# Substitutions in a minibinder designed against IscA

A phenylalanine marked the binding site on the target, the Fe-S cluster assembly iron-binding protein IscA from Bacillaceae. It lay on a strand whose backbone paired with the first strand of an 83-residue minibinder, while the binder's second strand and third helix covered the adjoining surface. All structures and effects on binding were computed, and none was measured.

Target sequence: MEITNEAKTVLQTLMAENKVDHVRVAYEGMGCCSPQIGLGLSQPEEKDKVENINDIQVAVDERVVEFVQAVKLDIQDNEEGQQQFVMTGLPENNC

Starting binder: SKQKEFFKKLQKFFEELKKELGPKAKITFQPFVQETENSPRYSFLFSVKFKGKDPKEILREELKGEFSEKEIEKIIKKFELFQ

Co-folded model of the target and the binder:
Amino acid sequence: MEITNEAKTVLQTLMAENKVDHVRVAYEGMGCCSPQIGLGLSQPEEKDKVENINDIQVAVDERVVEFVQAVKLDIQDNEEGQQQFVMTGLPENNC
Amino acid sequence: SKQKEFFKKLQKFFEELKKELGPKAKITFQPFVQETENSPRYSFLFSVKFKGKDPKEILREELKGEFSEKEIEKIIKKFELFQ
Repeated sequence: MEITNEAKTVLQTLMAENKVDHVRVAYEGMGCCSPQIGLGLSQPEEKDKVENINDIQVAVDERVVEFVQAVKLDIQDNEEGQQQFVMTGLPENNC
Repeated sequence: SKQKEFFKKLQKFFEELKKELGPKAKITFQPFVQETENSPRYSFLFSVKFKGKDPKEILREELKGEFSEKEIEKIIKKFELFQ
């Protein structure tokens, strides 16, 4: 998993505002053929794989570790000029 | 798309709620998009804390009347996941 410098800056701001020291990549259940992935500002769960990625402590749910290995987390502006995270490199859904 | 419109409505809802409650609530809402080869999947990162009592029940009450019960269950499930 990769985090761009732009995404790091936004994450650090959100983490400071919420007084947390981890970002969690969560399993949100199964979609059609693949796990649903969430992002949150919470402490690691017991079985999470914890990594430091671009100076961000990231806790990844064991059920999605292999699914997110090639993921890149970035920032882009939407059509209204508002910042949003962009997650690329997810495996293709074949359903 | 209907998914995109739901998340835009939810974003606007939390922006208005943050203004209404001021220091009584701490609300973070950050949209994110999961890009795929076919179509994007829309989601969000949020953290919600209400001053005082049961934050889950406060959140549920605020969502009533604006969102369907199915939509509310999704939002509450995500709230519970990141506690």

Each trial modified the best binder so far, called the reference, which was initially the starting design.

## 1. Q30A, P31V and R41Y

On the binder's first strand, Q30 rested against target L14 and F85 and hydrogen-bonded to the Q83 backbone, while P31 paired with the backbone of target F85. On the second strand, R41 formed a salt bridge with target E28 and hydrogen bonds with Q36 and the I37 backbone.

The variant was less likely to bind, by the model, and was dropped. A30 reached only target F85, and V31 kept the backbone pairing while adding contact with Q84. Y41 hydrogen-bonded to target E28 but lost the charge pairing and the bond to I37. The losses at positions 30 and 41 may have outweighed the gains.

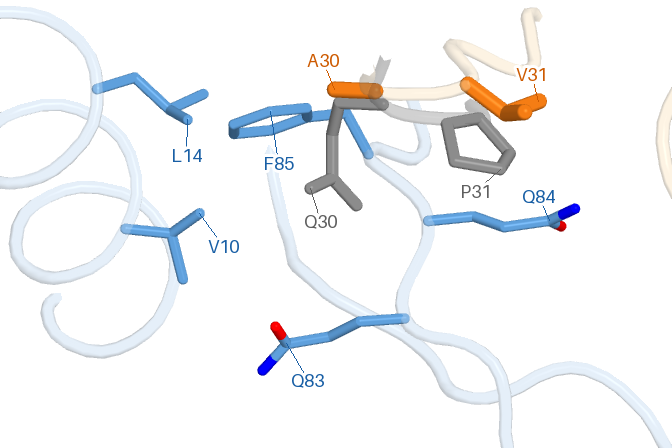
Q30A and P31V near target V10, L14, Q83, Q84 and F85, with old side chains in gray, new ones in orange and target residues in blue. Only one of the repeated predictions is pictured each time, with dashes for its possible hydrogen bonds; a bond that most other predictions lack is treated as absent in the text.

## 2. Q34M

Binder Q34, at the end of the first strand, hydrogen-bonded to the backbone of target I37 and lay against M87 and L90.

The predicted effect was neutral, so the reference stood. M34 made nonpolar contact with all three target residues, which may have offset the lost hydrogen bond.

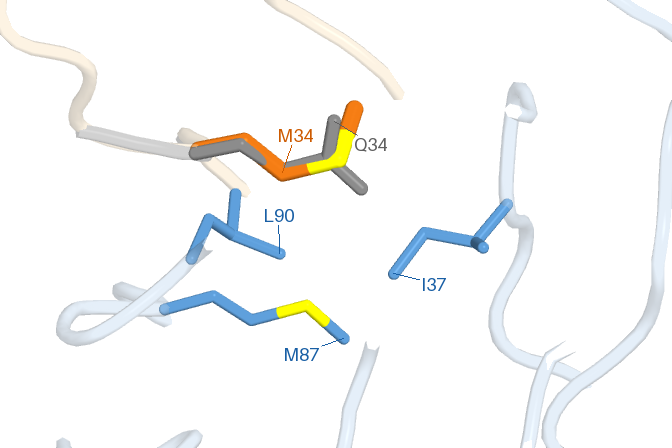
Q34M beside target I37, M87 and L90.

## 3. Q11L, F32R, E37R and L45R

Binder Q11, in the first helix, grazed target Q82, and the loop residue E37 sat near the like-charged target E92. On the binder's strands, F32 contacted target G38, L39 and F85, and L45 covered target L39, G40 and L41.

These substitutions were predicted to destabilize the complex greatly and were discarded. The model could not place the variant reliably. Putting two arginines against a largely nonpolar surface was a plausible cause, since burying an unpaired charge is costly.

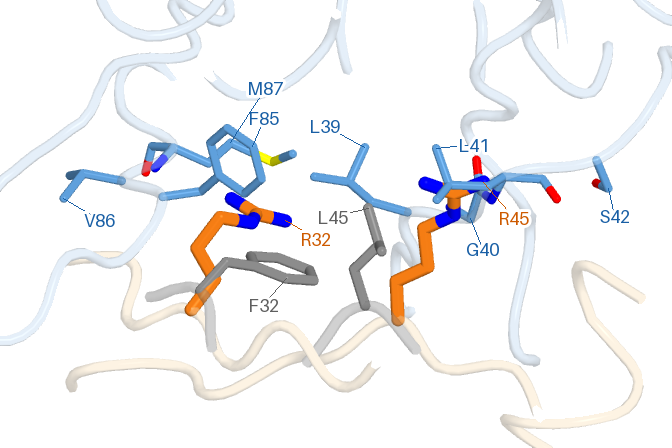
F32R and L45R overlaid on the reference pose, with target L39 to S42 and F85 to M87.

## 4. K4R, E37K and K78A

Binder K4, in the first helix, formed a salt bridge with target E79, and K78, in the third, formed one with target E28. Binder E37 lay close to target E92.

By the score, this variant was inferior, and it was not kept. R4 preserved its salt bridge, and K37 removed the like-charge pairing but only brushed target E92. A78 had no steady partner, and binder L81 lost contact with target A26. A weaker hold by the third helix was the likeliest explanation.

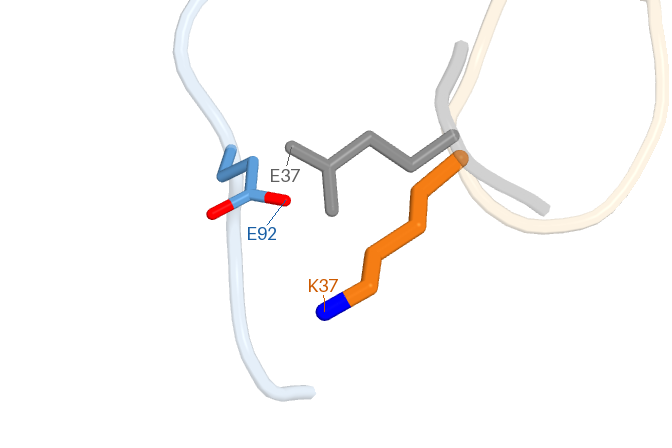
E37K next to target E92.

## 5. F32W, V33Y, E35F and F82W

Binder F32 faced target G38, L39 and F85. V33 and E35 paired with the target backbone at F85 and M87, their side chains meeting Q84, V86 and T88. In the third helix, binder F82 covered target A26, G38, L39, G40 and S42.

The predicted effect was strongly negative, and the reference was retained. No dependable binding mode emerged. Every replacement was a larger aromatic residue, so crowding may have held the paired strands apart, although no single substitution could be blamed.

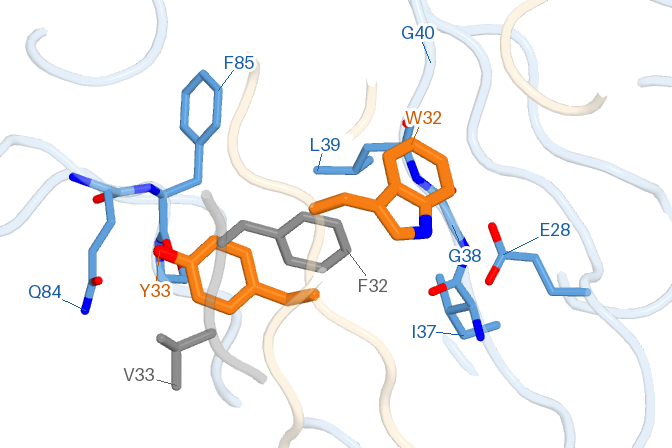
F32W and V33Y overlaid on the reference pose, with target E28, I37 to G40 and Q84 to V86.

## 6. Q11E, P31T and S47W

Binder Q11 lightly touched target Q82, P31 paired with the target F85 backbone, and S47, on the second strand, hydrogen-bonded to target N18.

The model rated this variant less likely to bind, and it was set aside. E11 had no steady contact, and T31 kept the pairing. W47 spread over target N18, V20 and L41 and bonded to the L41 backbone, but the hydrogen bond to N18 disappeared, as did the contact between binder Q30 and target L14. The large ring may have gained surface at the expense of the neighboring fit.

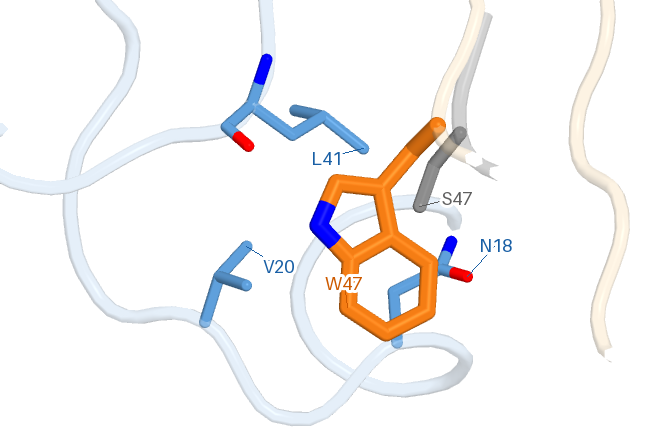
S47W among target N18, V20 and L41.

## 7. L45K

Binder L45 lay in the middle of the second strand, against target L39, G40 and L41.

This one substitution made the design far inferior by the score, and leucine stayed. The variant had no well-defined position on the target. Lysine probably brought a charge onto a nonpolar patch with nothing to neutralize it, which suggested that L45R alone could have accounted for the result of trial 3.

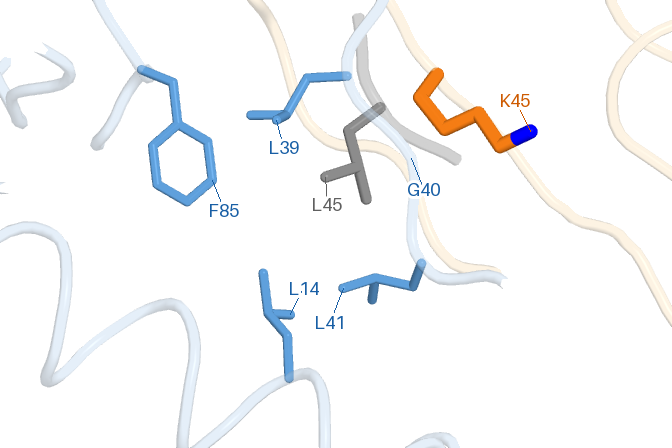
L45K with target L14, L39, G40, L41 and F85.

## 8. L81A

Near the end of the third helix, binder L81 leaned on target A26 and E28.

Shortening it was predicted to destabilize the complex, so the substitution was rejected. A81 made no lasting contact, presumably because a methyl group could not span the gap to the target strand.

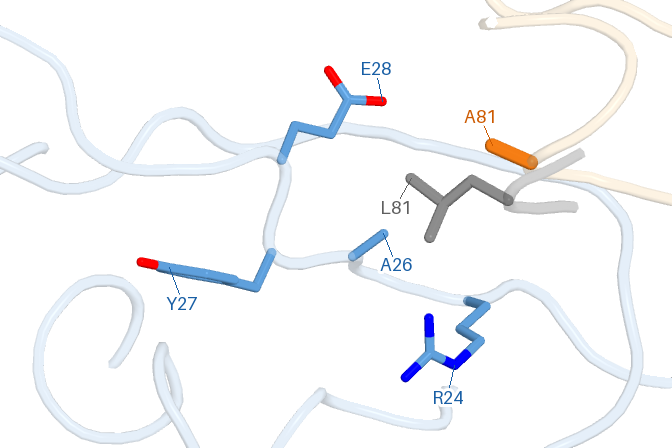
L81A opposite target R24, A26, Y27 and E28.

## 9. F32V

The ring of binder F32 projected from the first strand toward target G38, L39 and F85.

The variant was more likely to bind, by the model, and became the reference. V32 left target G38 and L39, kept F85 and gained M87. Valine favors strand conformations, and its compact nonpolar side chain may have let the chains settle together more easily. That reading also fitted the variants carrying the larger arginine and tryptophan here.

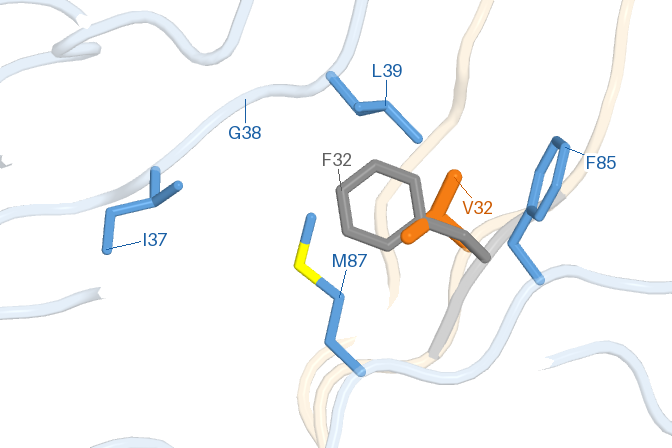
F32V with target I37, G38, L39, F85 and M87.

## 10. K8R

In the new reference, binder K8 of the first helix made only glancing contact with target E80.

The score showed no real difference, and lysine was retained. R8 formed a salt bridge with target E80, while binder K26 lost contact with target N18. An exposed ion pair competes with water and may have contributed little.

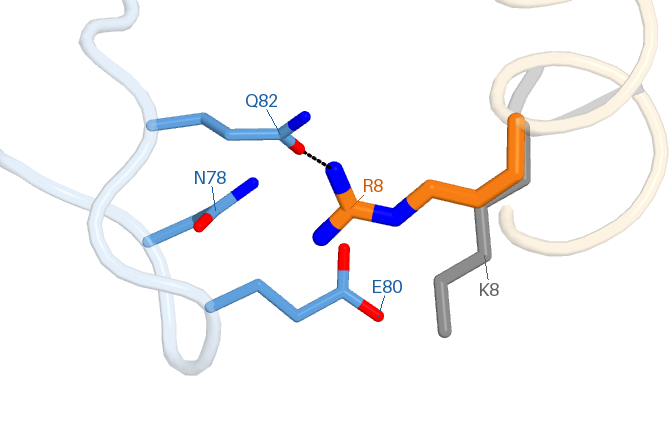
K8R near target N78, E80 and Q82.

## 11. Q3E, E37K, S43N and L45I

Binder Q3, in the first helix, and S43, on the second strand, had no steady target partners. E37 remained near the acidic target E92, and L45 covered target L39, G40 and L41.

Together these substitutions were predicted to stabilize the complex, and all were carried forward. E3 stayed out of the interface, while K37 lay against target E92 and hydrogen-bonded to it through the backbone. N43 gained hydrogen bonds to target E28 and the I37 backbone. I45 kept target L39 and L41 and exchanged G40 for F85.

Better polar pairing and nonpolar fit could both have helped, but their shares were unresolved. E37K had also been part of the inferior variant in trial 4.

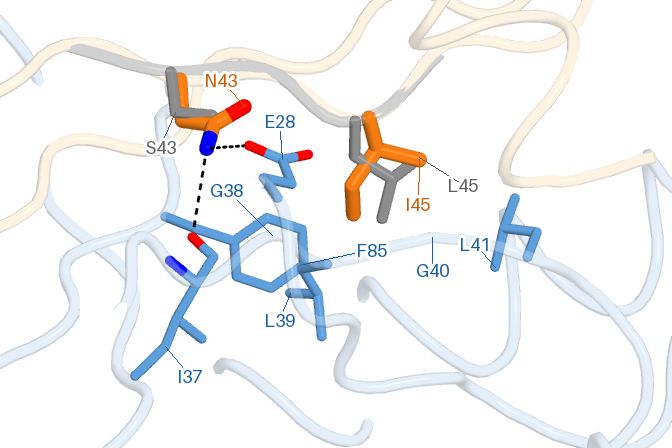
L45I and S43N with target E28, I37 to L41 and F85.

## 12. E15L

Binder E15, in the first helix, just reached target Q82.

The likelihood of binding was about the same, by the model, and the reference did not change. L15 found no steady partner, consistent with a position too peripheral to use a nonpolar side chain.

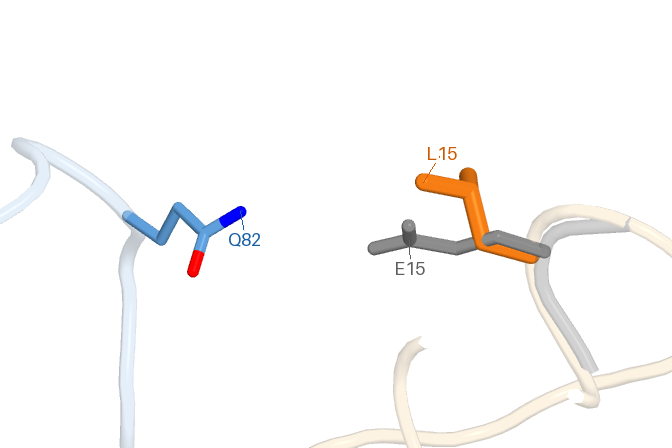
E15L near target Q82.

## 13. E15K, K37I and F82V

Binder E15 skimmed target Q82, K37 contacted and hydrogen-bonded to target E92, and F82 covered target A26, L39, G40 and S42.

The predicted effect was negative, and none of the substitutions was adopted. K15 made no steady contact, and I37 still touched target E92 but lacked the hydrogen bond. V82 only grazed target E28, L39 and S42, and binder L81 lost target A26. Valine was probably too small to replace the ring over this shallow surface, though the loop substitution may also have mattered.

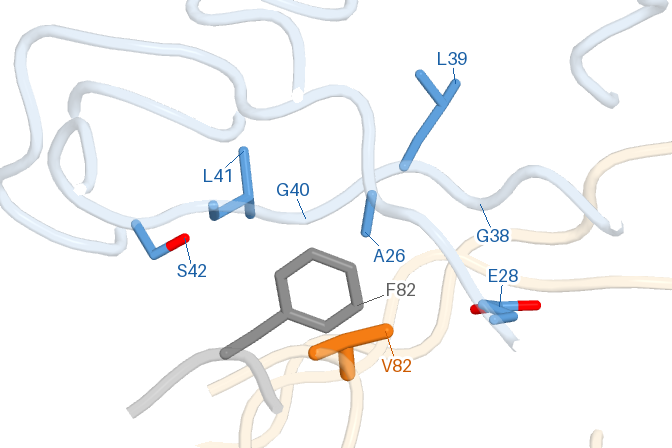
F82V over target A26, E28 and G38 to S42.

## 14. Q30F, F46L and E62R

Binder Q30 contacted target L14 and F85 and hydrogen-bonded to the Q83 backbone. Neither F46, on the second strand, nor E62, in the second helix, steadily touched the target.

This variant was superior by the score and became the reference. F30 gave up the hydrogen bond but nestled among target V10, L14, I75, Q83, Q84 and F85, whereas L46 and R62 remained outside the interface. Filling this largely hydrophobic pocket was the likely source of the gain, in keeping with the alanine variant of trial 1. Indirect effects of the other two substitutions could not be excluded.

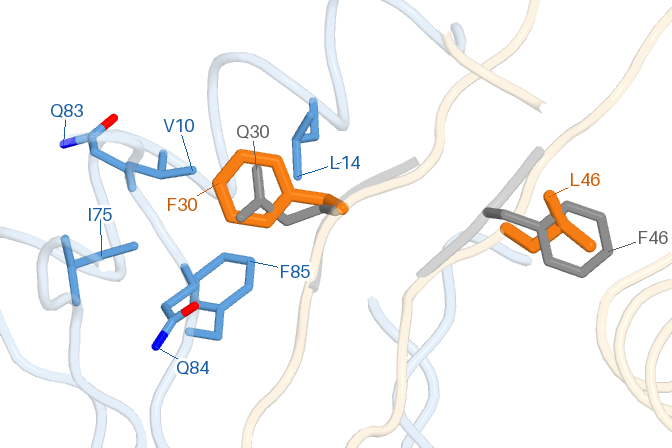
Q30F and F46L, with target V10, L14, I75, Q83, Q84 and F85.

## 15. T36R

Binder T36, in the loop between the strands, had no persistent target contact.

The substitution was predicted neither to stabilize nor to destabilize the complex and was not kept. R36 came only marginally within reach of target E92, apparently too loosely for the opposite charges to matter.

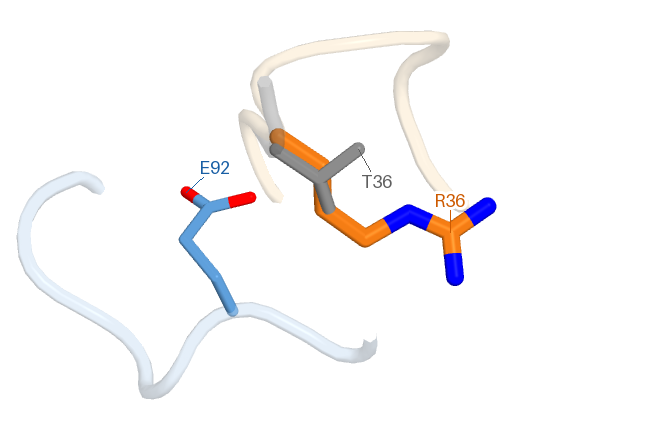
T36R near target E92.

## 16. K8R

This substitution was repeated on the current reference, in which binder K8 had no steady target partner.

Its predicted effect was negligible, and the reference stood. R8 only brushed target N78 and formed no salt bridge, again suggesting a peripheral position.

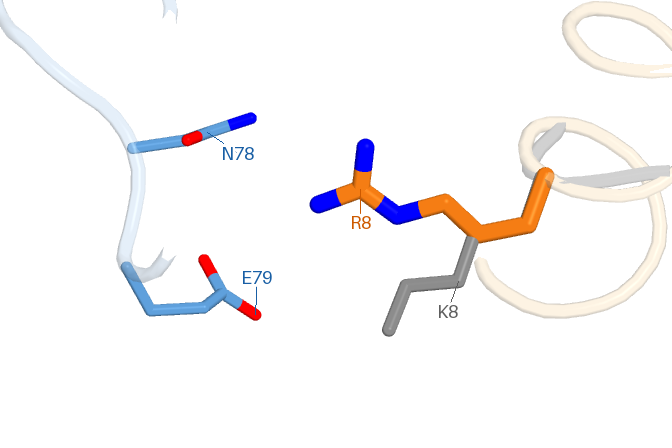
K8R near target N78 and E79.

## The final design

The best binder was that of trial 14, which carried Q3E, Q30F, F32V, E37K, S43N, L45I, F46L and E62R. It was far superior to the starting design by the score, and its interface was predicted with confidence.

Final binder: SKEKEFFKKLQKFFEELKKELGPKAKITFFPVVQETKNSPRYNFILSVKFKGKDPKEILRERLKGEFSEKEIEKIIKKFELFQ

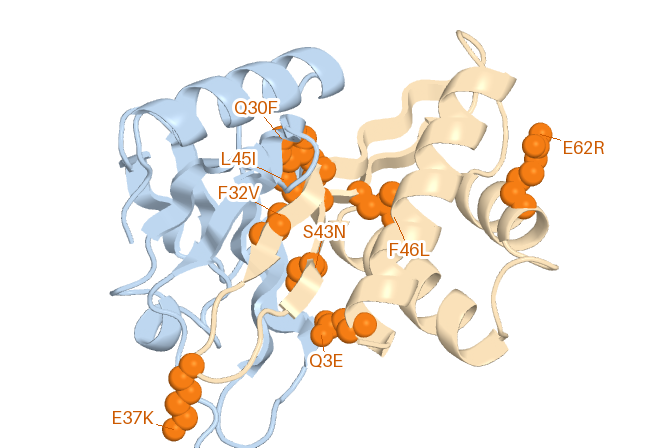
The whole final complex, with the target in pale blue, the binder in pale orange and side chains differing from the start as orange spheres.

## What the predictions favored

The predictions favored a binder strand, positions 31 to 35, paired with the target backbone at F85 and M87. Around target F85, the preferred binder side chains were nonpolar and matched to the space: an aromatic ring at 30, a compact valine at 32 and an aliphatic residue at 45. On the third helix, L81 and F82 supplied the bulk to cover the target surface around A26.

Polar binder residues bordered this core. T28 and S47 bonded to target N18, N43 and K78 to target E28, and R41 to target Q36, while K37 lay against target E92 and bonded to N94. Most of these were never tested singly. Position 34 accepted glutamine or methionine, and single substitutions at 8, 15 and 36 made little predicted difference.

The clearest things to avoid were a positive charge at binder position 45 and truncation of L81. With less certainty, because the substitutions came in groups, the predictions also disfavored shortening positions 30, 78 or 82, replacing R41 with tyrosine, placing tryptophan at 47 and crowding the paired strand with large aromatic residues.